# Nanobody substitutions against a HypC/HybG/HupF family chaperone

The binder, a nanobody, covered a largely hydrophobic surface of a bacterial HypC/HybG/HupF family hydrogenase formation chaperone. This surface comprised the target's N-terminus, neighbouring strands and one face of a helix. All structures and outcomes described here came from computation, and no affinity was measured.

Target sequence: MCLAIPGKVLETHLDHEMRMAKVEFGGIIKRICLEYVPEAKIGDYVLVHVGFALAIVDEEEAKRIYEMLESMGGLEELNDPPESERPPTQTLWRRVEPSEAVSLP

Starting nanobody, numbered sequentially rather than by an antibody scheme: DVQLVESGGGLVQPGGSLRLSCAASESLSSYAFMAWYRQGPGEQRELVAVIDLFGNTKYADSVKGRFTISRDNAKNMVYLLMSNLRPEDTAVYYCNRPLGGPWGQGTQVTVSS

This is the structural model for those sequences.
Amino acid sequence: MCLAIPGKVLETHLDHEMRMAKVEFGGIIKRICLEYVPEAKIGDYVLVHVGFALAIVDEEEAKRIYEMLESMGGLEELNDPPESERPPTQTLWRRVEPSEAVSLP
Amino acid sequence: DVQLVESGGGLVQPGGSLRLSCAASESLSSYAFMAWYRQGPGEQRELVAVIDLFGNTKYADSVKGRFTISRDNAKNMVYLLMSNLRPEDTAVYYCNRPLGGPWGQGTQVTVSS
Repeated sequence: MCLAIPGKVLETHLDHEMRMAKVEFGGIIKRICLEYVPEAKIGDYVLVHVGFALAIVDEEEAKRIYEMLESMGGLEELNDPPESERPPTQTLWRRVEPSEAVSLP
Repeated sequence: DVQLVESGGGLVQPGGSLRLSCAASESLSSYAFMAWYRQGPGEQRELVAVIDLFGNTKYADSVKGRFTISRDNAKNMVYLLMSNLRPEDTAVYYCNRPLGGPWGQGTQVTVSS
């Protein structure tokens, strides 16, 4: 079970009616669904779990959470081969083949 | 200022159980993460367990399978259920936000045969 990970919203866009974002997690950028936090904007920090942003947090709290996750090894999801720069693998991203911009297994 | 008061510690035999409580002076729903830390004699404070706003948890390897963190946002409480306690679990236990402050007084847990 993975903890939520805070990241900074760098840009947003619509993809087939879904509000998506590129979110930065300590230098790693991942594509995140914003459908549960429609008010999220560029520059906001969001808590992300399993490809979805679930809450907005302020920058200071995001930094504290990120530092804690680094110290205890809670950032494994960011390096997960099925997610980022690896071949697509599971559910939503299992059927996603290299025909699109960025995704996970 | 939020105030955090730990309680529930005590003297227990190896293999025993305790449930620690952490009462907050204001709503916990504004804190995305809450954690339990502990500090043994002559040691630095270490992170033991963490829980996020959505109920996801993570534990230090030394306590996995024995400790359970939970939170009750409606009652402004965080709990640590400790079972199968060992002498090395002896420490003062504190709750806080990750890397937050200030720290409360903590609650002493002593596991001794």

Initially, binder F33 in CDR1 lay against target L3, I65 and M68. CDR2 covered the target's N-terminal residues M1 to A4 and the adjacent strands, while CDR3 met the helix around target R64, E67 and M68. Every substitution was made in the binder, and each mutant was compared with the parent sequence, meaning the best design up to that point.

## CDR2 over the target's N-terminus and strands

Once F54Y and Y59H were introduced into CDR2, the nanobody became a weaker predicted binder. Binder F54 had rested on target A4, L47 and L54, whereas tyrosine only grazed target L54 and A55, and binder V50 lost target L3. Position 59 remained marginal to target M72. The added hydroxyl may have suited the nonpolar patch poorly, although it was not tested alone.

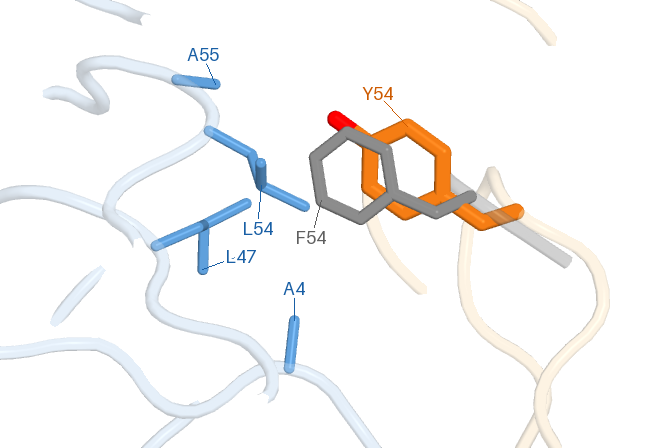
F54Y near target A4, L47, L54 and A55, with the old side chain gray, the new one orange and target residues blue. Each close-up shows one of several predicted models, with close polar atoms joined by dashes; only those that persist from model to model count as bonds in the text.

Given D52S, T57E and K58Q in CDR2, the model expected greatly diminished binding. No reliable pose emerged. In the parent sequence, binder D52 had hydrogen-bonded to the target A4 backbone, K58 had formed a salt bridge with target E76, and T57 had been peripheral. Removing both charged groups could have mattered, but the effects were inseparable.

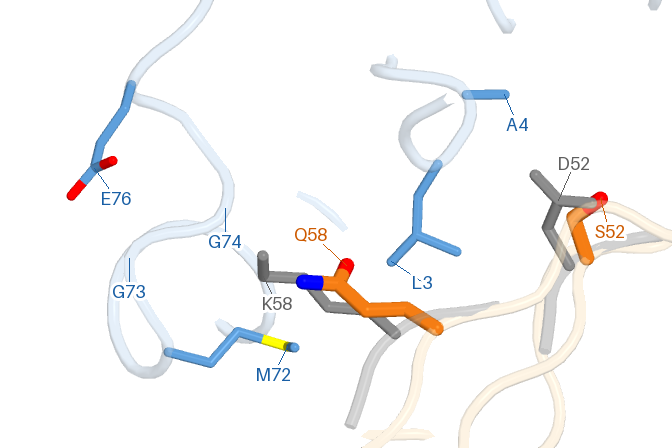
K58Q and D52S with target L3, A4, M72, G73, G74 and E76.

## CDR1, CDR2 and CDR3 along the helix

With F33L in CDR1 and L99T in CDR3, predicted binding was weaker than for the parent sequence. Leucine kept target I65 and M68 but missed L3, and position 99 moved from target E67 to R64 and I65. Binder R97 gained a salt bridge to target E61, while binder A32 lost its backbone hydrogen bond there and binder framework residue L47 left target M68. The ring at 33 may have been needed to span the N-terminus and helix.

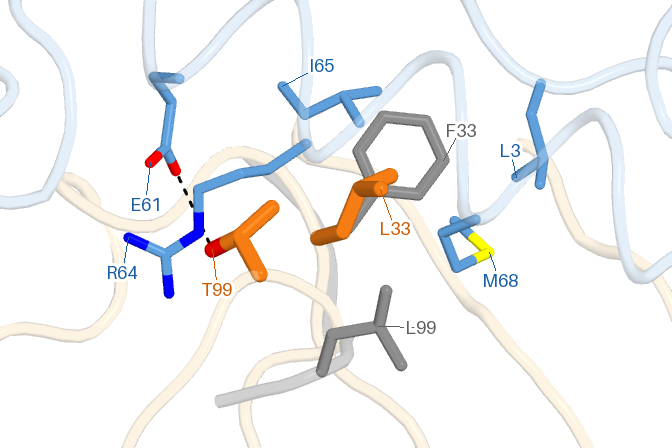
F33L and L99T near target L3, E61, R64, I65 and M68, with the old binder superposed on the new pose.

The next mutant, K58N with G100T, gave essentially no change in computed binding. Asparagine retained target L3 and M72 but gave up G74 and the E76 salt bridge, while threonine in CDR3 brushed target R64. The salt bridge thus appeared dispensable, unless the substitutions offset each other.

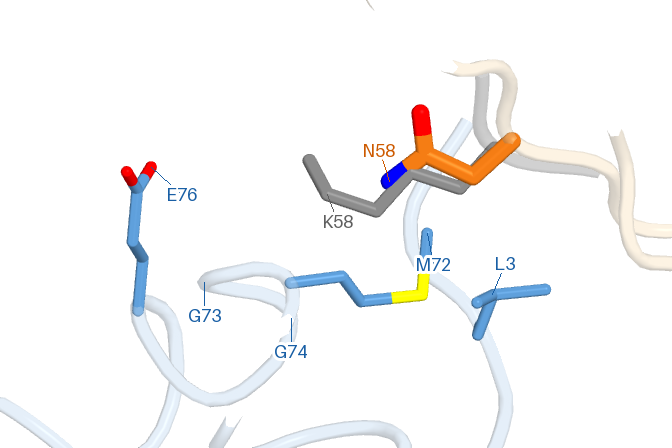
K58N with target L3, M72, G73, G74 and E76.

Relative to the parent sequence, G100A was predicted to bind better. Glycine had made no consistent contact, whereas alanine lightly touched target R64, and neighbouring binder L99 gained target M68. The methyl group may have helped by restricting the loop's conformation more than through its own contact. This mutant became the parent sequence.

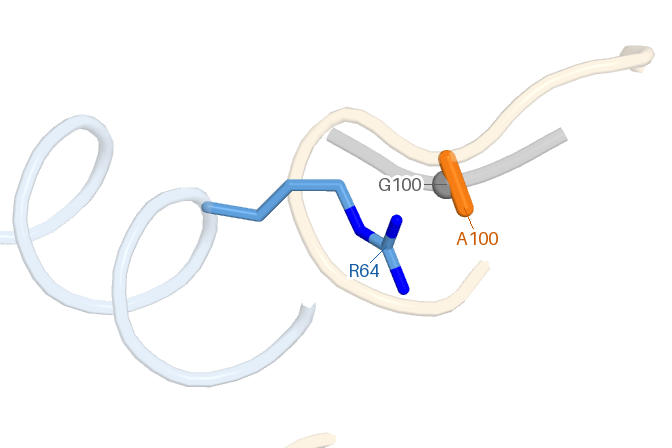
G100A beside target R64, with the old binder superposed on the new pose.

When D52Q, K58Y and L99I were introduced, the computed verdict was severe impairment. The binder could not be placed with confidence. At stake had been the hydrogen bond from D52 to target A4, the contacts of K58 with target L3, M72 and G74, and those of L99 with the helix. A longer side chain at 52 may have fitted poorly against the target backbone.

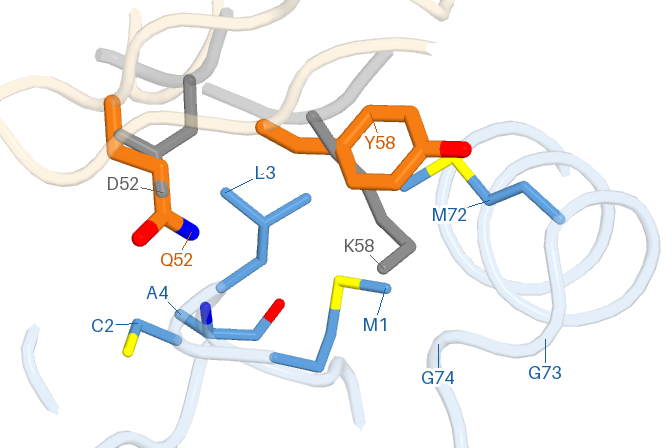
K58Y and D52Q with target M1 to A4 and M72 to G74.

Once F33Y and L99G were made, the nanobody became a tighter predicted binder. Tyrosine preserved the ring's contacts with target L3, I65 and M68 and added a hydrogen bond to the target A4 backbone. Glycine surrendered the leucine's packing on target R64, E67 and M68, remaining just within reach of R64. The new hydrogen bond was a plausible cause, though neither substitution was isolated. Both were carried forward.

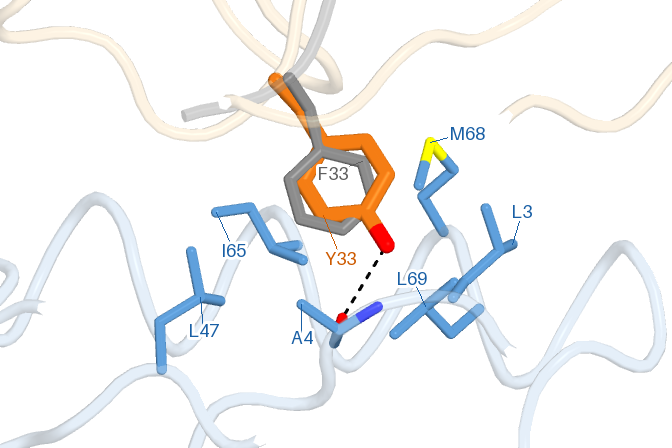
F33Y with target L3, A4, L47, I65, M68 and L69.

## The margins of the interface

Given Y31R in CDR1 and G99P in CDR3, the model expected much poorer binding. Position 31 only skimmed target E61 with either side chain, and proline lay more closely against target R64 than glycine had. These contacts did not explain the loss; proline may have imposed an unsuitable backbone shape on CDR3.

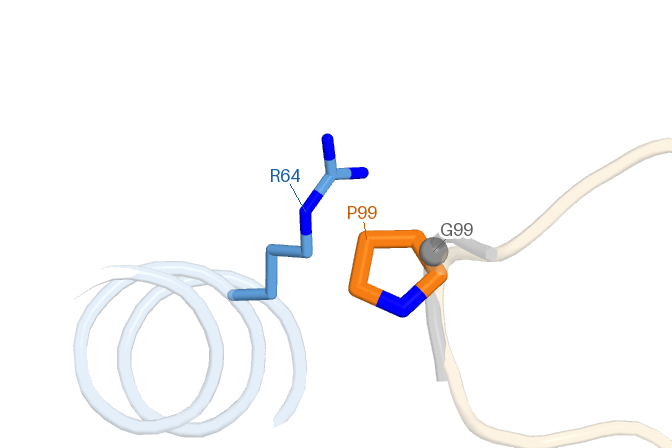
G99P beside target R64, with the old binder superposed on the new pose.

With Y31F, T57K and Y59L in place, predicted binding was stronger than for the parent sequence. Positions 31 and 57 kept their faint contacts with target E61 and L3, respectively, and L59 in CDR2 came just within reach of target M72. Such small differences offered no clear explanation. All three substitutions entered the parent sequence.

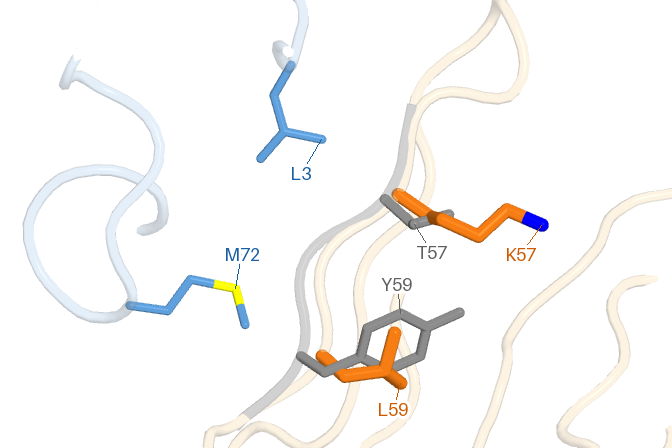
T57K and Y59L near target L3 and M72, with the old binder superposed on the new pose.

K57M alone produced about the same computed binding. Methionine grazed target M1 as well as L3, which lysine had also brushed. The positive charge at this peripheral position therefore seemed unimportant, and the parent sequence kept K57.

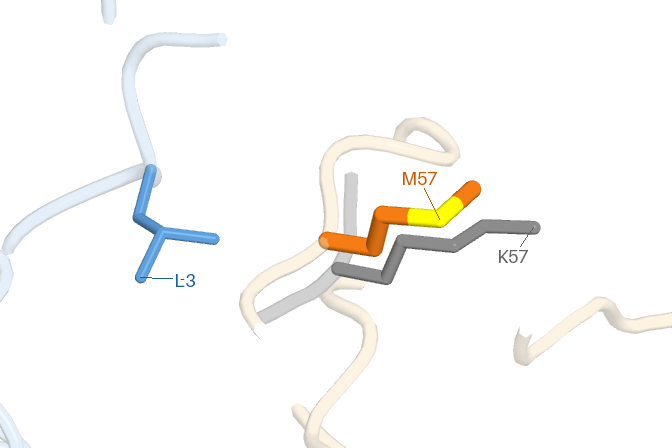
K57M beside target L3.

## CDR1 and its neighbours between the N-terminus and helix

Relative to the parent sequence, Y33L with K58N and P98A was predicted to bind far worse. Leucine lost target L3 and the A4 hydrogen bond, asparagine kept only target M72, and alanine at 98 in CDR3 scarcely reached target M68, where proline had packed. Binder D52 shifted its packing from target A4 to L3. New contacts from binder R97 to target E61 and binder A100 to target R64 apparently could not offset the thinner hydrophobic cover.

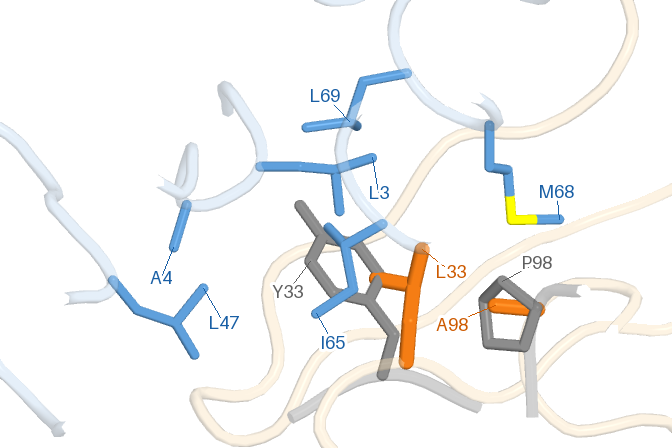
Y33L and P98A with target L3, A4, L47, I65, M68 and L69.

When Y33F and N56K were combined, the predicted result was impairment. Phenylalanine kept the hydrophobic contacts and added target L69, but could not hydrogen-bond to A4. Lysine at 56 in CDR2 lost target M1 and the asparagine's hydrogen bonds to the target C2 backbone and H49. Lost polar pairing at either position could have accounted for the decline.

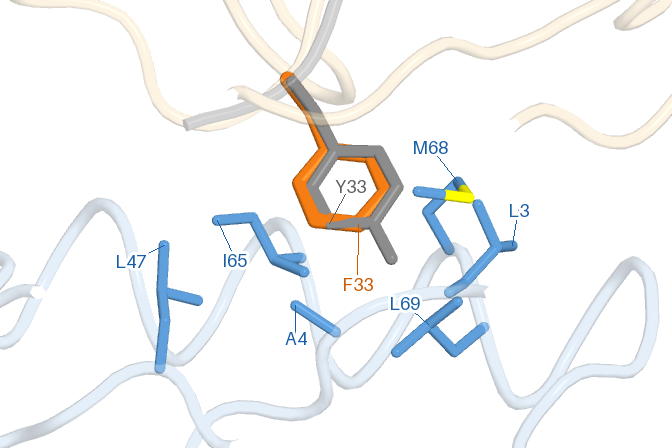
Y33F with target L3, A4, L47, I65, M68 and L69.

Once Y33N and D52F were introduced, the nanobody became a much weaker predicted binder. Its placement on the target was uncertain. Both original residues had hydrogen-bonded to the target A4 backbone. Asparagine was probably too short to replace tyrosine, and the phenylalanine side chain had no hydrogen-bonding group.

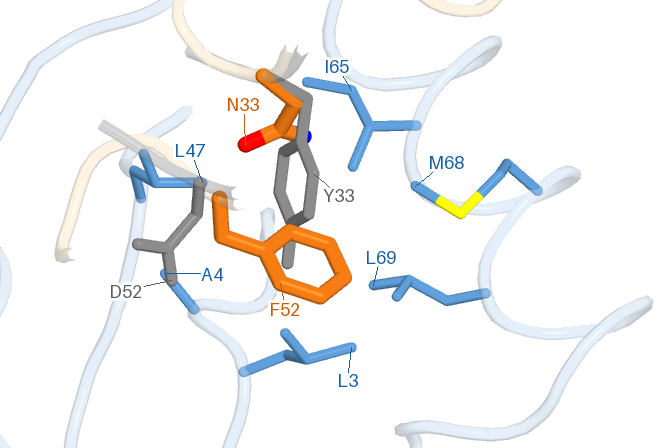
Y33N and D52F near target L3, A4, I65 and M68, with the mutant superposed on the earlier design's pose.

Given Y33L, G99Y and A100G, the model expected sharply reduced binding. It found no dependable pose. The mutant lacked the tyrosine that linked target A4 to the helix, placed a bulky ring near target R64, and undid the earlier favorable alanine at 100. Any of these could have contributed.

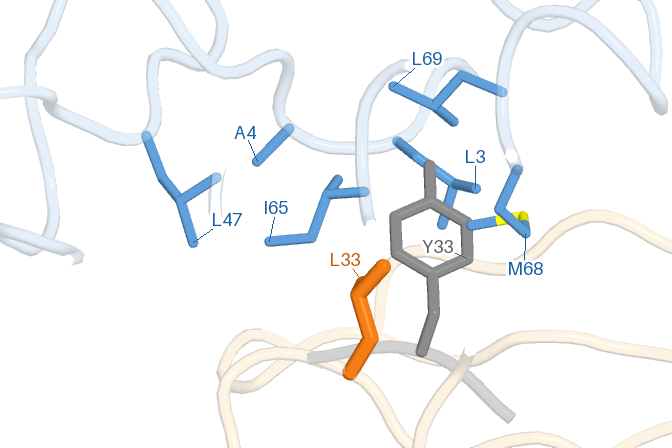
Y33L with target L3, A4, L47, I65, M68 and L69.

With N56F alone, computed binding was weaker than for the parent sequence. The ring contacted target L3 and H49 but lost M1, C2 and the hydrogen bonds to C2 and H49, although binder Y33 gained target L69. Together with the N56K mutant, this suggested that the site favored a compact hydrogen-bonding amide over a larger side chain.

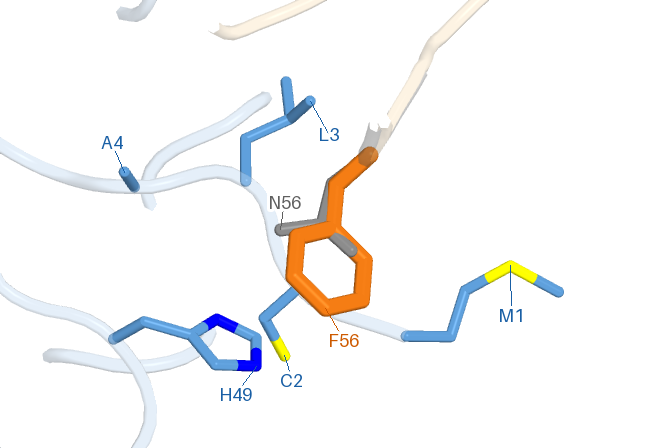
N56F with target M1, C2, L3, A4 and H49.

Y33S together with L53Y gave a far worse predicted binder. No convincing complex was obtained. Serine was presumably too small to cover target L3, I65 and M68. Binder L53 in CDR2 had made no persistent target contact, but a disruptive effect of tyrosine there could not be excluded.

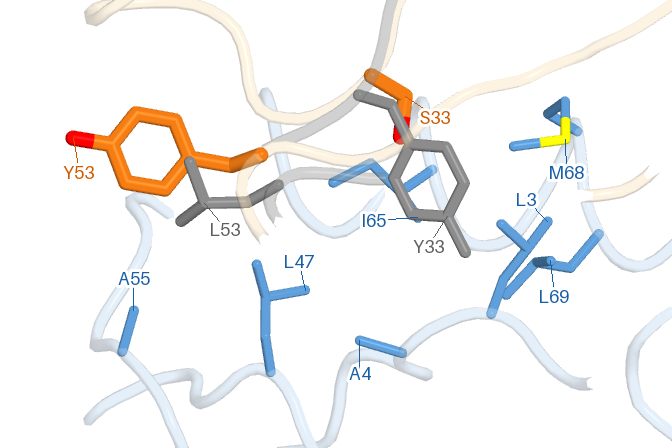
Y33S and L53Y with target L3, A4, L47, A55, I65, M68 and L69.

Relative to the parent sequence, Y33L with G99Y was predicted to bind much less well. The pose was again unresolved, this time with A100 retained, so A100G was not required for that loss. Because Y33L had allowed a pose alongside other substitutions, tyrosine at 99 may have added a clash near target R64.

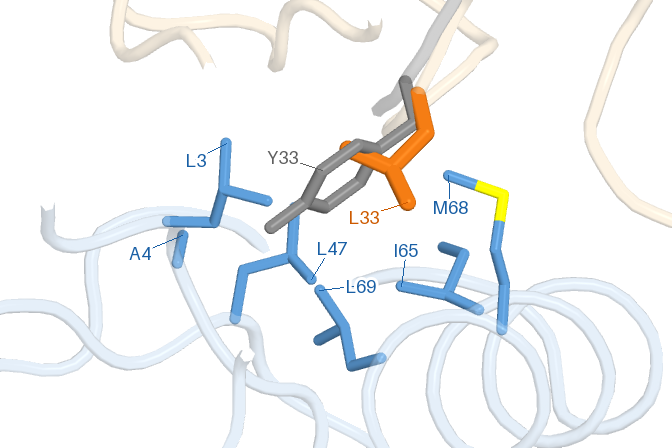
Y33L with target L3, A4, L47, I65, M68 and L69.

When Y33F and D52T were introduced, the computed verdict was a large impairment. The binder had no trustworthy placement. Both side chains that had hydrogen-bonded to target A4 were replaced. Since Y33F had retained a pose when paired with N56K, suspicion fell on losing the aspartate, alone or together with the tyrosine hydroxyl.

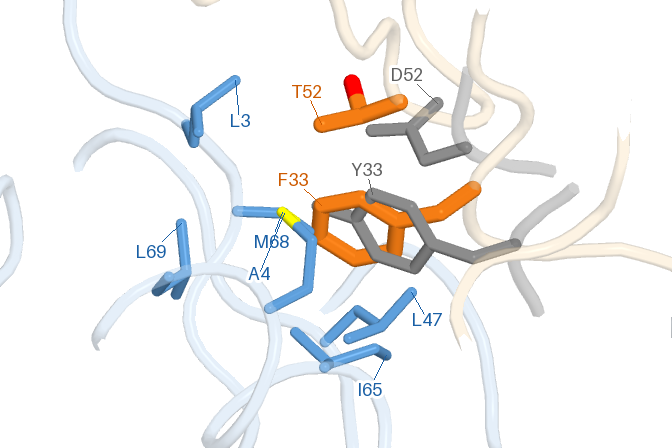
Y33F and D52T with target L3, A4, L47, I65, M68 and L69.

Once Y33L, K58D and A100D were made, the nanobody became a far weaker predicted binder. Leucine again lost target L3 and the A4 hydrogen bond, D58 kept only target M72, and D100 made no lasting contact despite the nearby positive charge of target R64. Binder D52 shifted its packing from target A4 to L3, and binder R97 paired with target E61. Reduced coverage of L3 by positions 33 and 58 probably contributed.

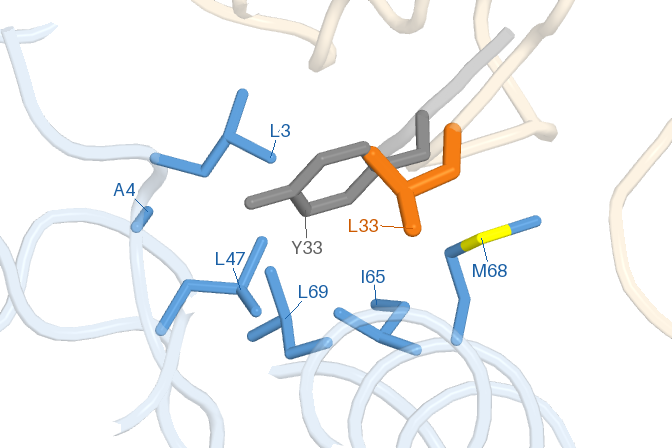
Y33L with target L3, A4, L47, I65, M68 and L69.

## The resulting interface

The best design overall carried Y31F, F33Y, T57K, Y59L, L99G and G100A. It was predicted to bind far better than the starting nanobody, with moderate confidence in the modelled interface.

Final sequence: DVQLVESGGGLVQPGGSLRLSCAASESLSSFAYMAWYRQGPGEQRELVAVIDLFGNKKLADSVKGRFTISRDNAKNMVYLLMSNLRPEDTAVYYCNRPGAGPWGQGTQVTVSS

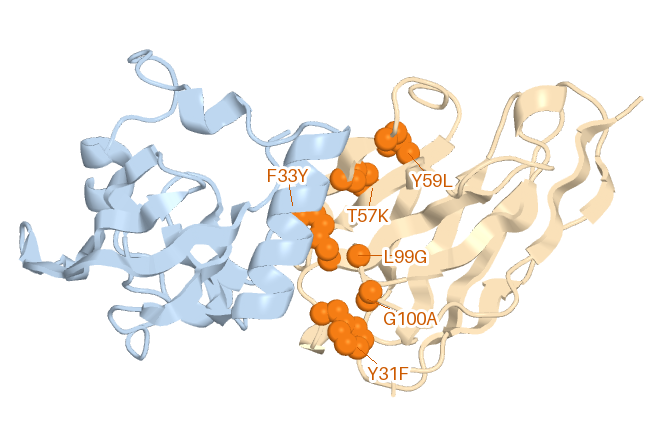
The whole final complex, with the target pale blue, the binder pale orange and side chains that differ from the start as orange spheres.

The predictions favored hydrophobic cover over target L3, I65, M68 and M72, combined with hydrogen bonds to the target's N-terminal backbone. Binder position 33 did best as tyrosine, which supplied both. D52 paired with target A4, and a compact amide, N56, paired with target C2 and H49. Binder F54 provided a nonpolar ring for the target's strands, while binder L47, V50, K58 and P98 covered the helix. In CDR3, glycine at 99 and alanine at 100 were the preferred combination, and position 57 accepted either lysine or methionine.

The predictions argued against nonaromatic residues at 33, replacement of D52, large side chains at 56, and proline or tyrosine at 99. Apart from N56F, these warnings rested on mutants with several substitutions. Charge pairing appeared secondary: the final design lacked the salt bridge to target E76 and left binder R97 near the like-charged target R64. The computed results favored preserving the hydrophobic cover and backbone hydrogen bonds over trading them for a salt bridge.